Shaping a minibinder for a DUF1987 domain

The binder covers a surface of loops and helices on a DUF1987 domain-containing protein from Bacteroidota. The loops carry several acidic side chains, while the helices mix hydrophobic residues with polar and charged ones.

The target sequence, which may be one domain of the protein: MMESLHIEATDDTPKISFNPQNGMMEISSRSLPENAGAFYDKVNNWFKVYLNHAHEKTTVKFHFDYISTSSAKQLIQLFNSLNQLAKSKKVDILWCYDQGDSDMLQTGQRLQKLSEVEFQYQEI

The starting binder, 66 residues long: KITKEELEGLERELEEEEEEGLRKIRELRRIARETGDPEAYRQIKKIKKQFQDFANAFLDFVPDAQ

Predicted starting complex, target first:
Amino acid sequence: MMESLHIEATDDTPKISFNPQNGMMEISSRSLPENAGAFYDKVNNWFKVYLNHAHEKTTVKFHFDYISTSSAKQLIQLFNSLNQLAKSKKVDILWCYDQGDSDMLQTGQRLQKLSEVEFQYQEI
Amino acid sequence: KITKEELEGLERELEEEEEEGLRKIRELRRIARETGDPEAYRQIKKIKKQFQDFANAFLDFVPDAQ
Repeated sequence: MMESLHIEATDDTPKISFNPQNGMMEISSRSLPENAGAFYDKVNNWFKVYLNHAHEKTTVKFHFDYISTSSAKQLIQLFNSLNQLAKSKKVDILWCYDQGDSDMLQTGQRLQKLSEVEFQYQEI
Repeated sequence: KITKEELEGLERELEEEEEEGLRKIRELRRIARETGDPEAYRQIKKIKKQFQDFANAFLDFVPDAQ
């Protein structure tokens, strides 16, 4: 069985909670890492292995306060993996944004252009 | 339409500005903890909004998934 990925949030980096046993994936809080590549390599490498052990349904919830350009670039790689997964398994993407945060809603809408899976949007 | 090299150049410029903004946020966090100055909090919020504007501008140039 594949092990979960859990990374605690910091002032500058998000919480990661990926559970392969039930397909529930979460990335939340803020993403302003000094080295986004180094942080997101763990996330993206984990998910590439997950594609071989994927639950029949995967739900990925995003809820950012702030996200840097370098983080957004790293998420492109994650969406490439989710696009691949969606060819054979059910994938839901939930983009959450705080009430009044139209900039974060717009970020989700822009990222959706990079996804073959349509996002569900939820105001929190 | 933007070339790959142009997109990588824009990305690097924005990342450099974000690195400086992050250094400023860390200093402002220290000031806010020491003084409680609400101006420090307002400046942190302004810089974070700038990061979001940068990310959205960058994403406008990335080609669609199709």

The binder's first helix runs from target K73 past S68, T69 and S70 to the acidic D11, D12 and E34. Its second helix crosses target Y66 and follows the helical stretch from D103 to L114. All structures and effects here are computed rather than measured, each outcome reflecting how a predicted interface is rated. Every new design is made from, and compared with, the best so far, called the working design.

What happens when the starting binder takes E11D and L22F? It ranks worse. The shorter acid at binder position 11 keeps its salt bridge to target K73, and the phenylalanine adds target S68 to the leucine's contacts with L32 and E34. Binder Q52 and N56 lose touch with target D103, but neither swap can be singled out as the cause.

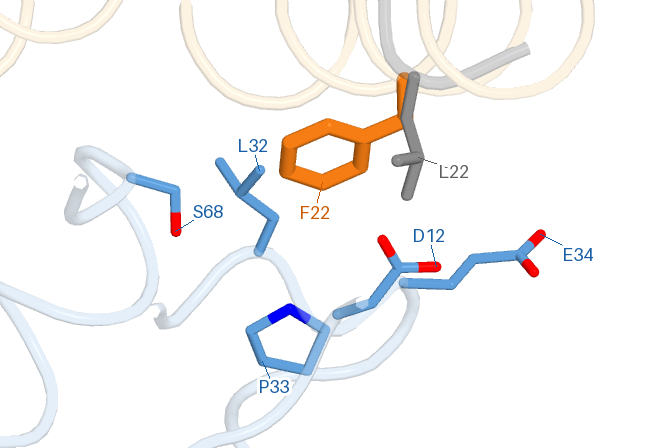
Binder L22F near target L32, E34 and S68, with the old side chain gray, the new one orange and target residues blue. In every panel, a dashed line is a polar contact in that particular model; the text goes by what most predictions agree on, which may be fewer bonds.

How do E11N and D60S fare together? The pair underperforms in silico. It removes the acids that paired with target K73 and R110, a plausible cost, although the binder cannot be placed reliably enough to say what the new residues do.

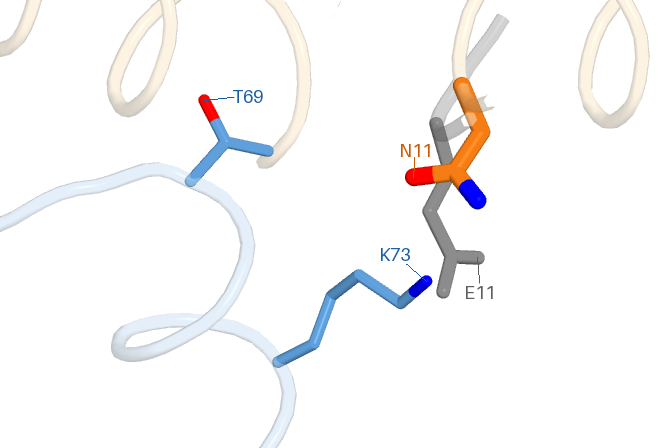
Binder E11N beside target T69 and K73.

What does P63I do? Predicted affinity rises, and this becomes the working design. Near the end of the second helix, proline only grazes target L114, whereas isoleucine rests against R110, K113 and L114. The gain probably comes from covering that leucine and the nonpolar stems of the basic side chains. Binder A65 gives up its contacts with K113 and L114, and binder Q66 now meets L114.

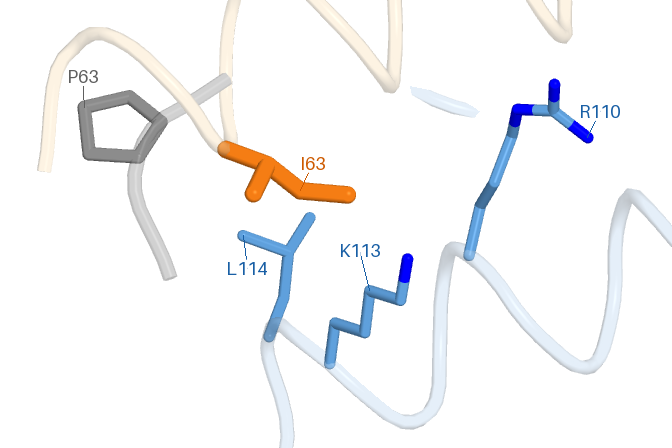
Binder P63I with target R110, K113 and L114.

Does lengthening an acid with D60E matter? The ranking is essentially unchanged, so D60 stays. Glutamate keeps the salt bridge to target R110 without the aspartate's close packing, suggesting that either length serves here.

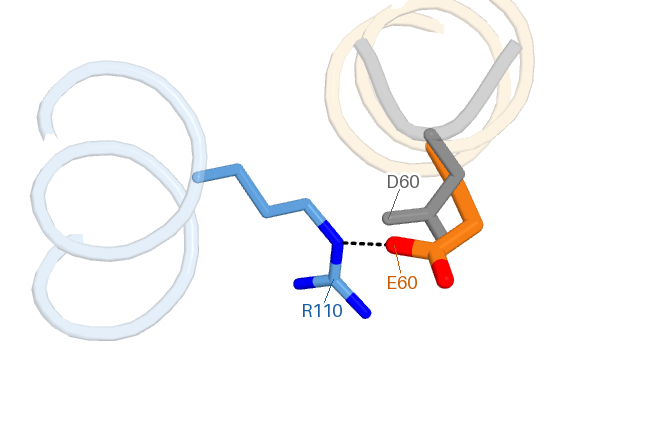
Binder D60E facing target R110.

What about K48R with Q52I? The calculation favors the pair, and both swaps are carried forward in the second helix. Arginine lies against target Y66 as lysine did, but adds salt bridges to D65 and D101 and a hydrogen bond to the D65 backbone. Isoleucine gives up the glutamine's hydrogen bonds to the target's I67 backbone and T107, stays against D103 and M104, and also reaches Y66. Better charge pairing, more nonpolar contact or both could be responsible.

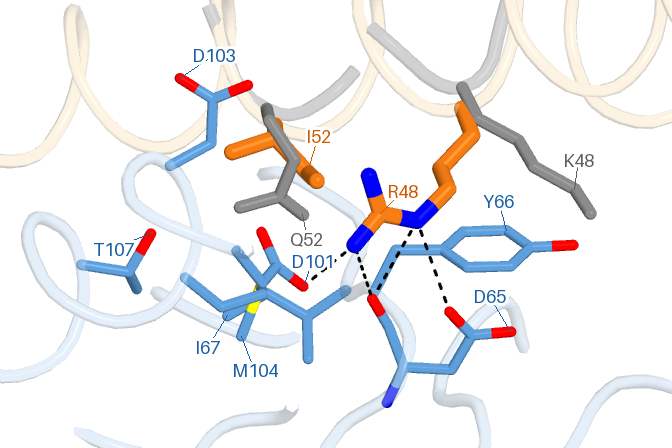
Binder Q52I and K48R among target D65, Y66, D101, D103 and M104.

Where do R33H and L59R lead? Predicted affinity falls sharply, and the modelled binding position is uncertain. In the working design, binder R33 pairs with target D11, and binder L59 nestles among target A72, I76, R110 and L111. A positive charge in that largely hydrophobic site beside R110 is a likely problem, though losing R33 may also contribute.

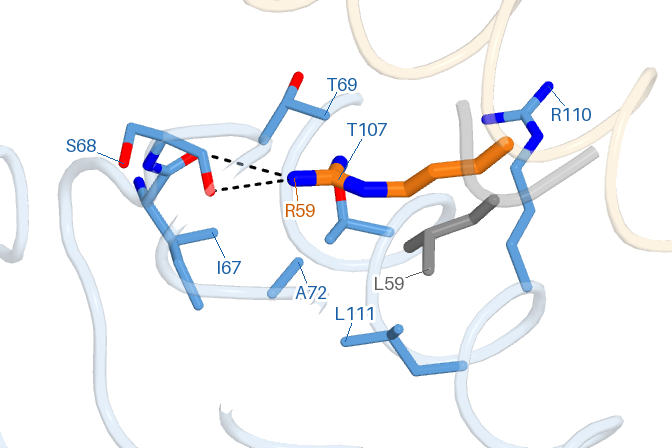
Binder L59R amid target A72, T107, R110 and L111.

What comes of introducing serines with R29S and F54S? This design ranks worse. On the first helix, R29 forms a salt bridge with target D12 and hydrogen bonds with Y66 and the D11 backbone, while serine finds no lasting partner. Binder S54 gains a backbone hydrogen bond to target T69, which phenylalanine only brushed. Letting go of the acidic loop may outweigh that addition.

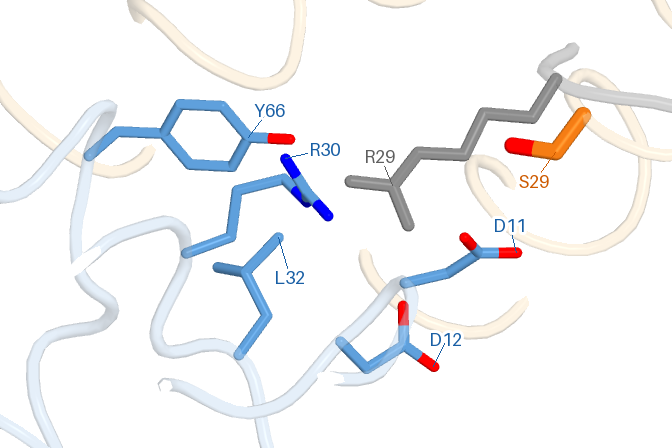
Binder R29S near target D11, D12, R30 and Y66.

How does the second helix respond to A55V? The swap outperforms in silico and joins the working design. Alanine offers only a backbone hydrogen bond to target T69, whereas valine fits against I67, S68 and T69. Its extra methyl groups appear to fill spare room in the middle of the interface. Nearby, binder E18 shifts its contacts from target S70 toward T69.

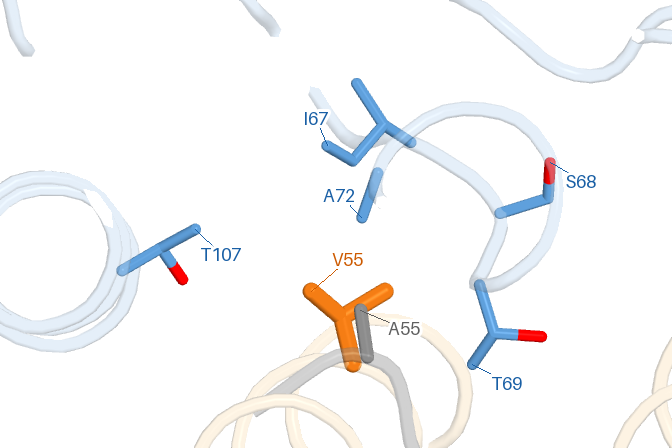
Binder A55V beside target I67, S68 and T69.

What is the effect of I25S? It is computed to be unfavorable. Isoleucine on the first helix leans on target Y66, which serine hardly reaches. The aromatic ring seems to benefit from a larger, nonpolar neighbor.

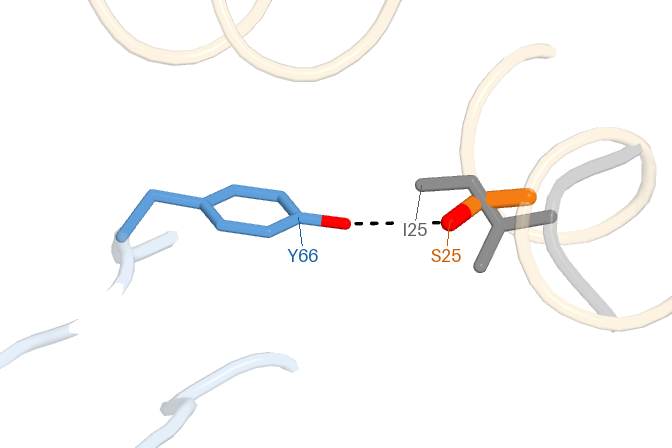
Binder I25S next to target Y66.

And E11W on its own? The design ranks far worse. The glutamate's salt bridge to target K73 disappears, and tryptophan makes no stable contact in its place. Some distant contacts also drop away, but this lone swap is the clearest sign that the charge pair matters.

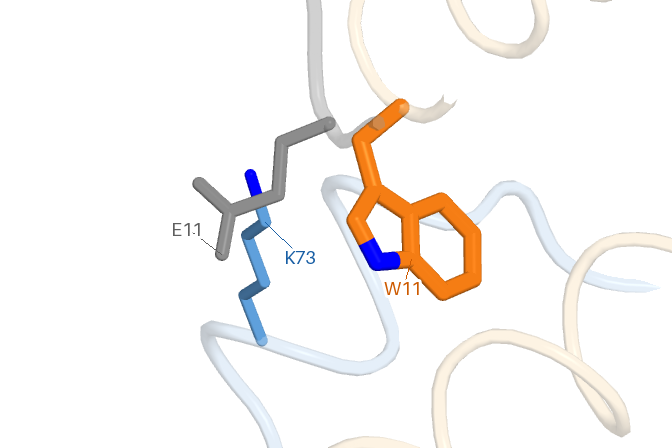
Binder E11W next to target K73.

What if E11K is combined with Q66R? The calculation strongly disfavors it. Lysine puts a positive charge near target K73, so an attraction presumably becomes a repulsion. At the binder's tail, arginine keeps the contact with target L114 and adds a hydrogen bond to the K113 backbone. Neither that bond nor a new salt bridge from binder E15 to K73 rescues the design.

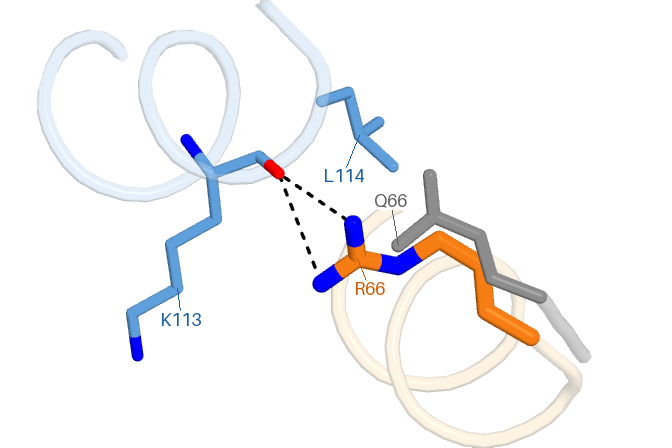
Binder Q66R with target K113 and L114.

How do the conservative swaps E18D and I25L turn out? Predicted affinity falls. Binder E18 lies along target S68 and T69, hydrogen bonding to the latter's backbone and side chain. Aspartate keeps the backbone bond but trades the T69 side-chain bond for bonds to S70. Leucine still meets target Y66, although binder F51 no longer does, and binder R48 loses its salt bridge to target D65. Either change of shape could be at fault.

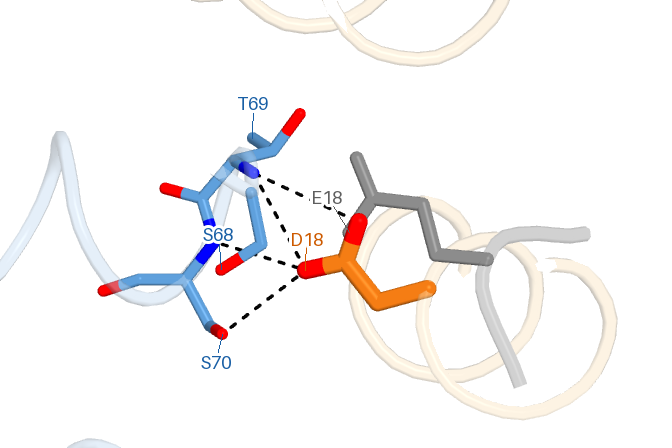
Binder E18D beside target S68, T69 and S70.

What do E18M and I25R do at the same positions? They underperform in silico. Methionine still covers target S68 and T69 but lacks the glutamate's hydrogen bonds. Arginine replaces packing against target Y66 with a hydrogen bond and pairs with D11 and D12, while approaching the positive R30. The added salt bridges apparently cannot offset the other changes.

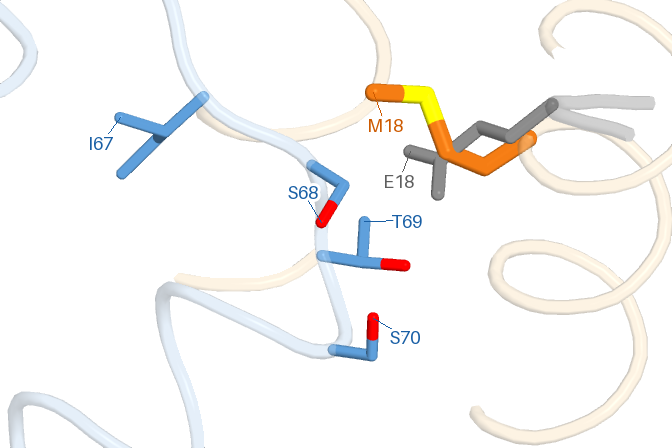
Binder E18M along target I67, S68, T69 and S70.

What follows from pairing E18D with L59M? Predicted affinity falls steeply. Aspartate again turns toward target S70, and methionine touches R110 and L111 just as leucine does. The larger drop than with E18D and I25L hints that leucine's branched shape matters at position 59, though the contacts do not explain its size.

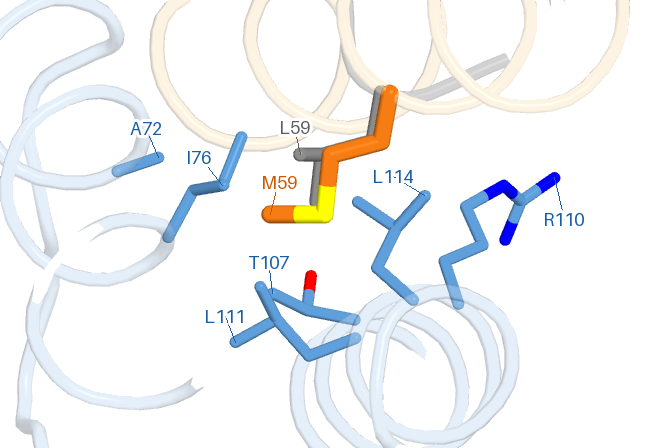
Binder L59M among target A72, I76, R110 and L111.

How does the binder take I25V and V62I? It ranks worse. Valine at position 25 nearly loses contact with target Y66, while isoleucine at 62 meets only L114, as its predecessor did. The resemblance to I25S points to reduced cover of Y66 as a possible cause.

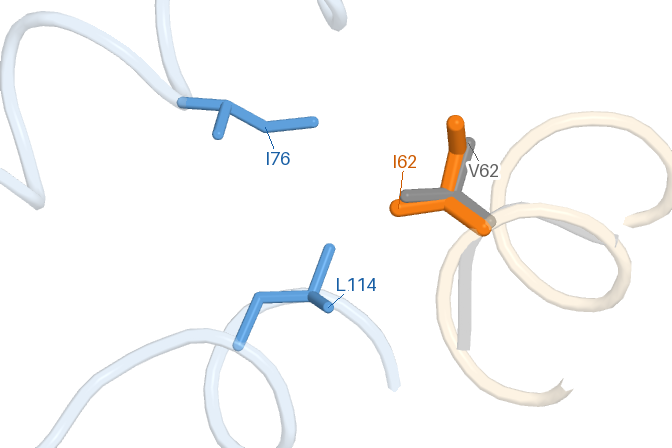
Binder V62I near target I76 and L114.

What results from L14G and L22V in the first helix? The pair is computed to be highly unfavorable. Glycine abandons the leucine's contact with target T69, whereas valine at 22 still reaches target L32. Glycine also tends to destabilize helices, so it may cost both packing and support, although its effect is not isolated.

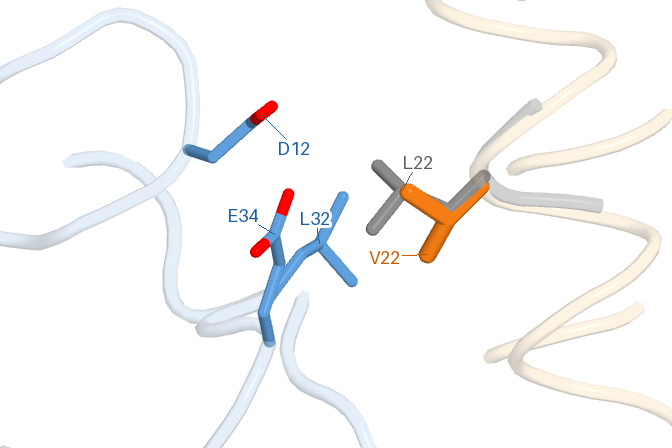
Binder L22V with target D12, L32 and E34.

What does exchanging rings with F58H do? The calculation disfavors it. Phenylalanine on the second helix spans target T69, A72 and K73, but histidine retains only T69. The smaller, more polar ring probably covers this patch less well.

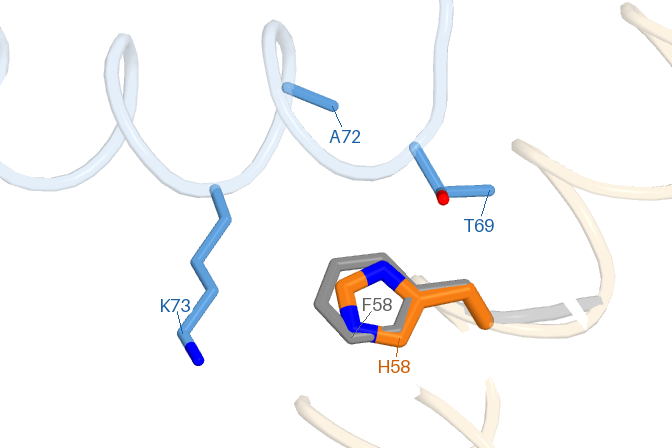
Binder F58H facing target T69, A72 and K73.

How does E18D fare alongside Q50R? This design underperforms in silico. Neither glutamine nor arginine at binder position 50 holds on to the target, and aspartate once more exchanges the bond to the target's T69 side chain for bonds to S70. Every design containing E18D loses ground, suggesting that glutamate's reach is useful, though the swap never appears alone.

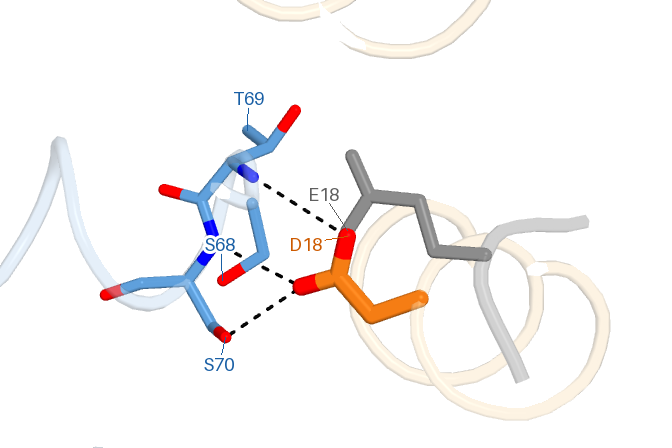
Binder E18D with target S68, T69 and S70.

What happens with E15V and V62A? Predicted affinity rises, and both swaps enter the working design. Binder position 15 only skims target S70 before and after, and alanine at 62 keeps the valine's contact with target L114. Binder Q66 gains a hydrogen bond to the target's K113 backbone while other contacts are lost, so the contacts offer no clear explanation.

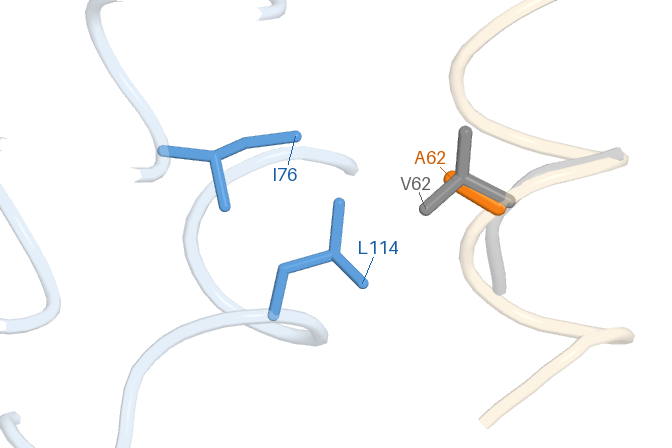
Binder V62A near target I76 and L114.

That design is the best overall. It carries E15V, K48R, Q52I, A55V, V62A and P63I, ranks far better than the start, and has a confidently predicted interface.

Its sequence: KITKEELEGLERELVEEEEEGLRKIRELRRIARETGDPEAYRQIKKIRKQFIDFVNAFLDFAIDAQ

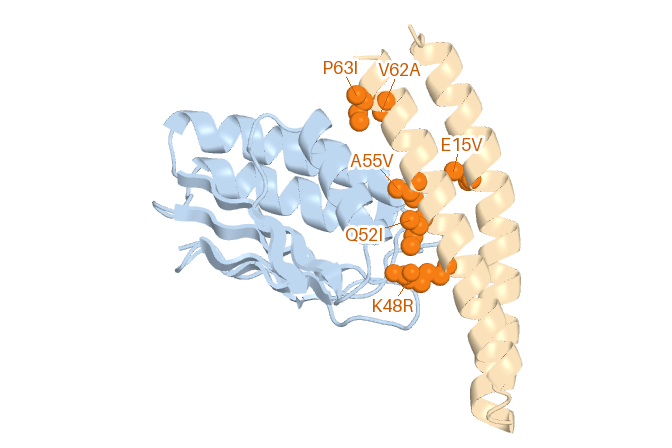
The whole final complex, with the target pale blue, the binder pale orange and side chains that differ from the start as orange spheres.

Against this target, the predictions favor a closely fitted hydrophobic core. That means binder I25 and I52 against target Y66, binder V55 against target I67 and S68, and binder L14 and F58 against target T69. Binder L22 and F51 cover target L32, while binder L59 and I63 follow the target helix from R110 to L114. Alanine is enough at binder position 62, and position 15 needs no acid.

Around that core, they favor matched polar partners: glutamate at binder position 11 for target K73, glutamate at 18 for hydrogen bonds to target T69, and either acid at 60 for target R110. Arginines at binder positions 26, 29, 33 and 48 face the target's acidic loops.

The predictions argue most directly against losing the acid at binder position 11 or putting smaller, polar residues at 25 and 58. With less certainty, because the swaps come in pairs, they also discourage shortening or neutralizing binder E18, replacing L22, R29 or L59, and placing glycine at 14.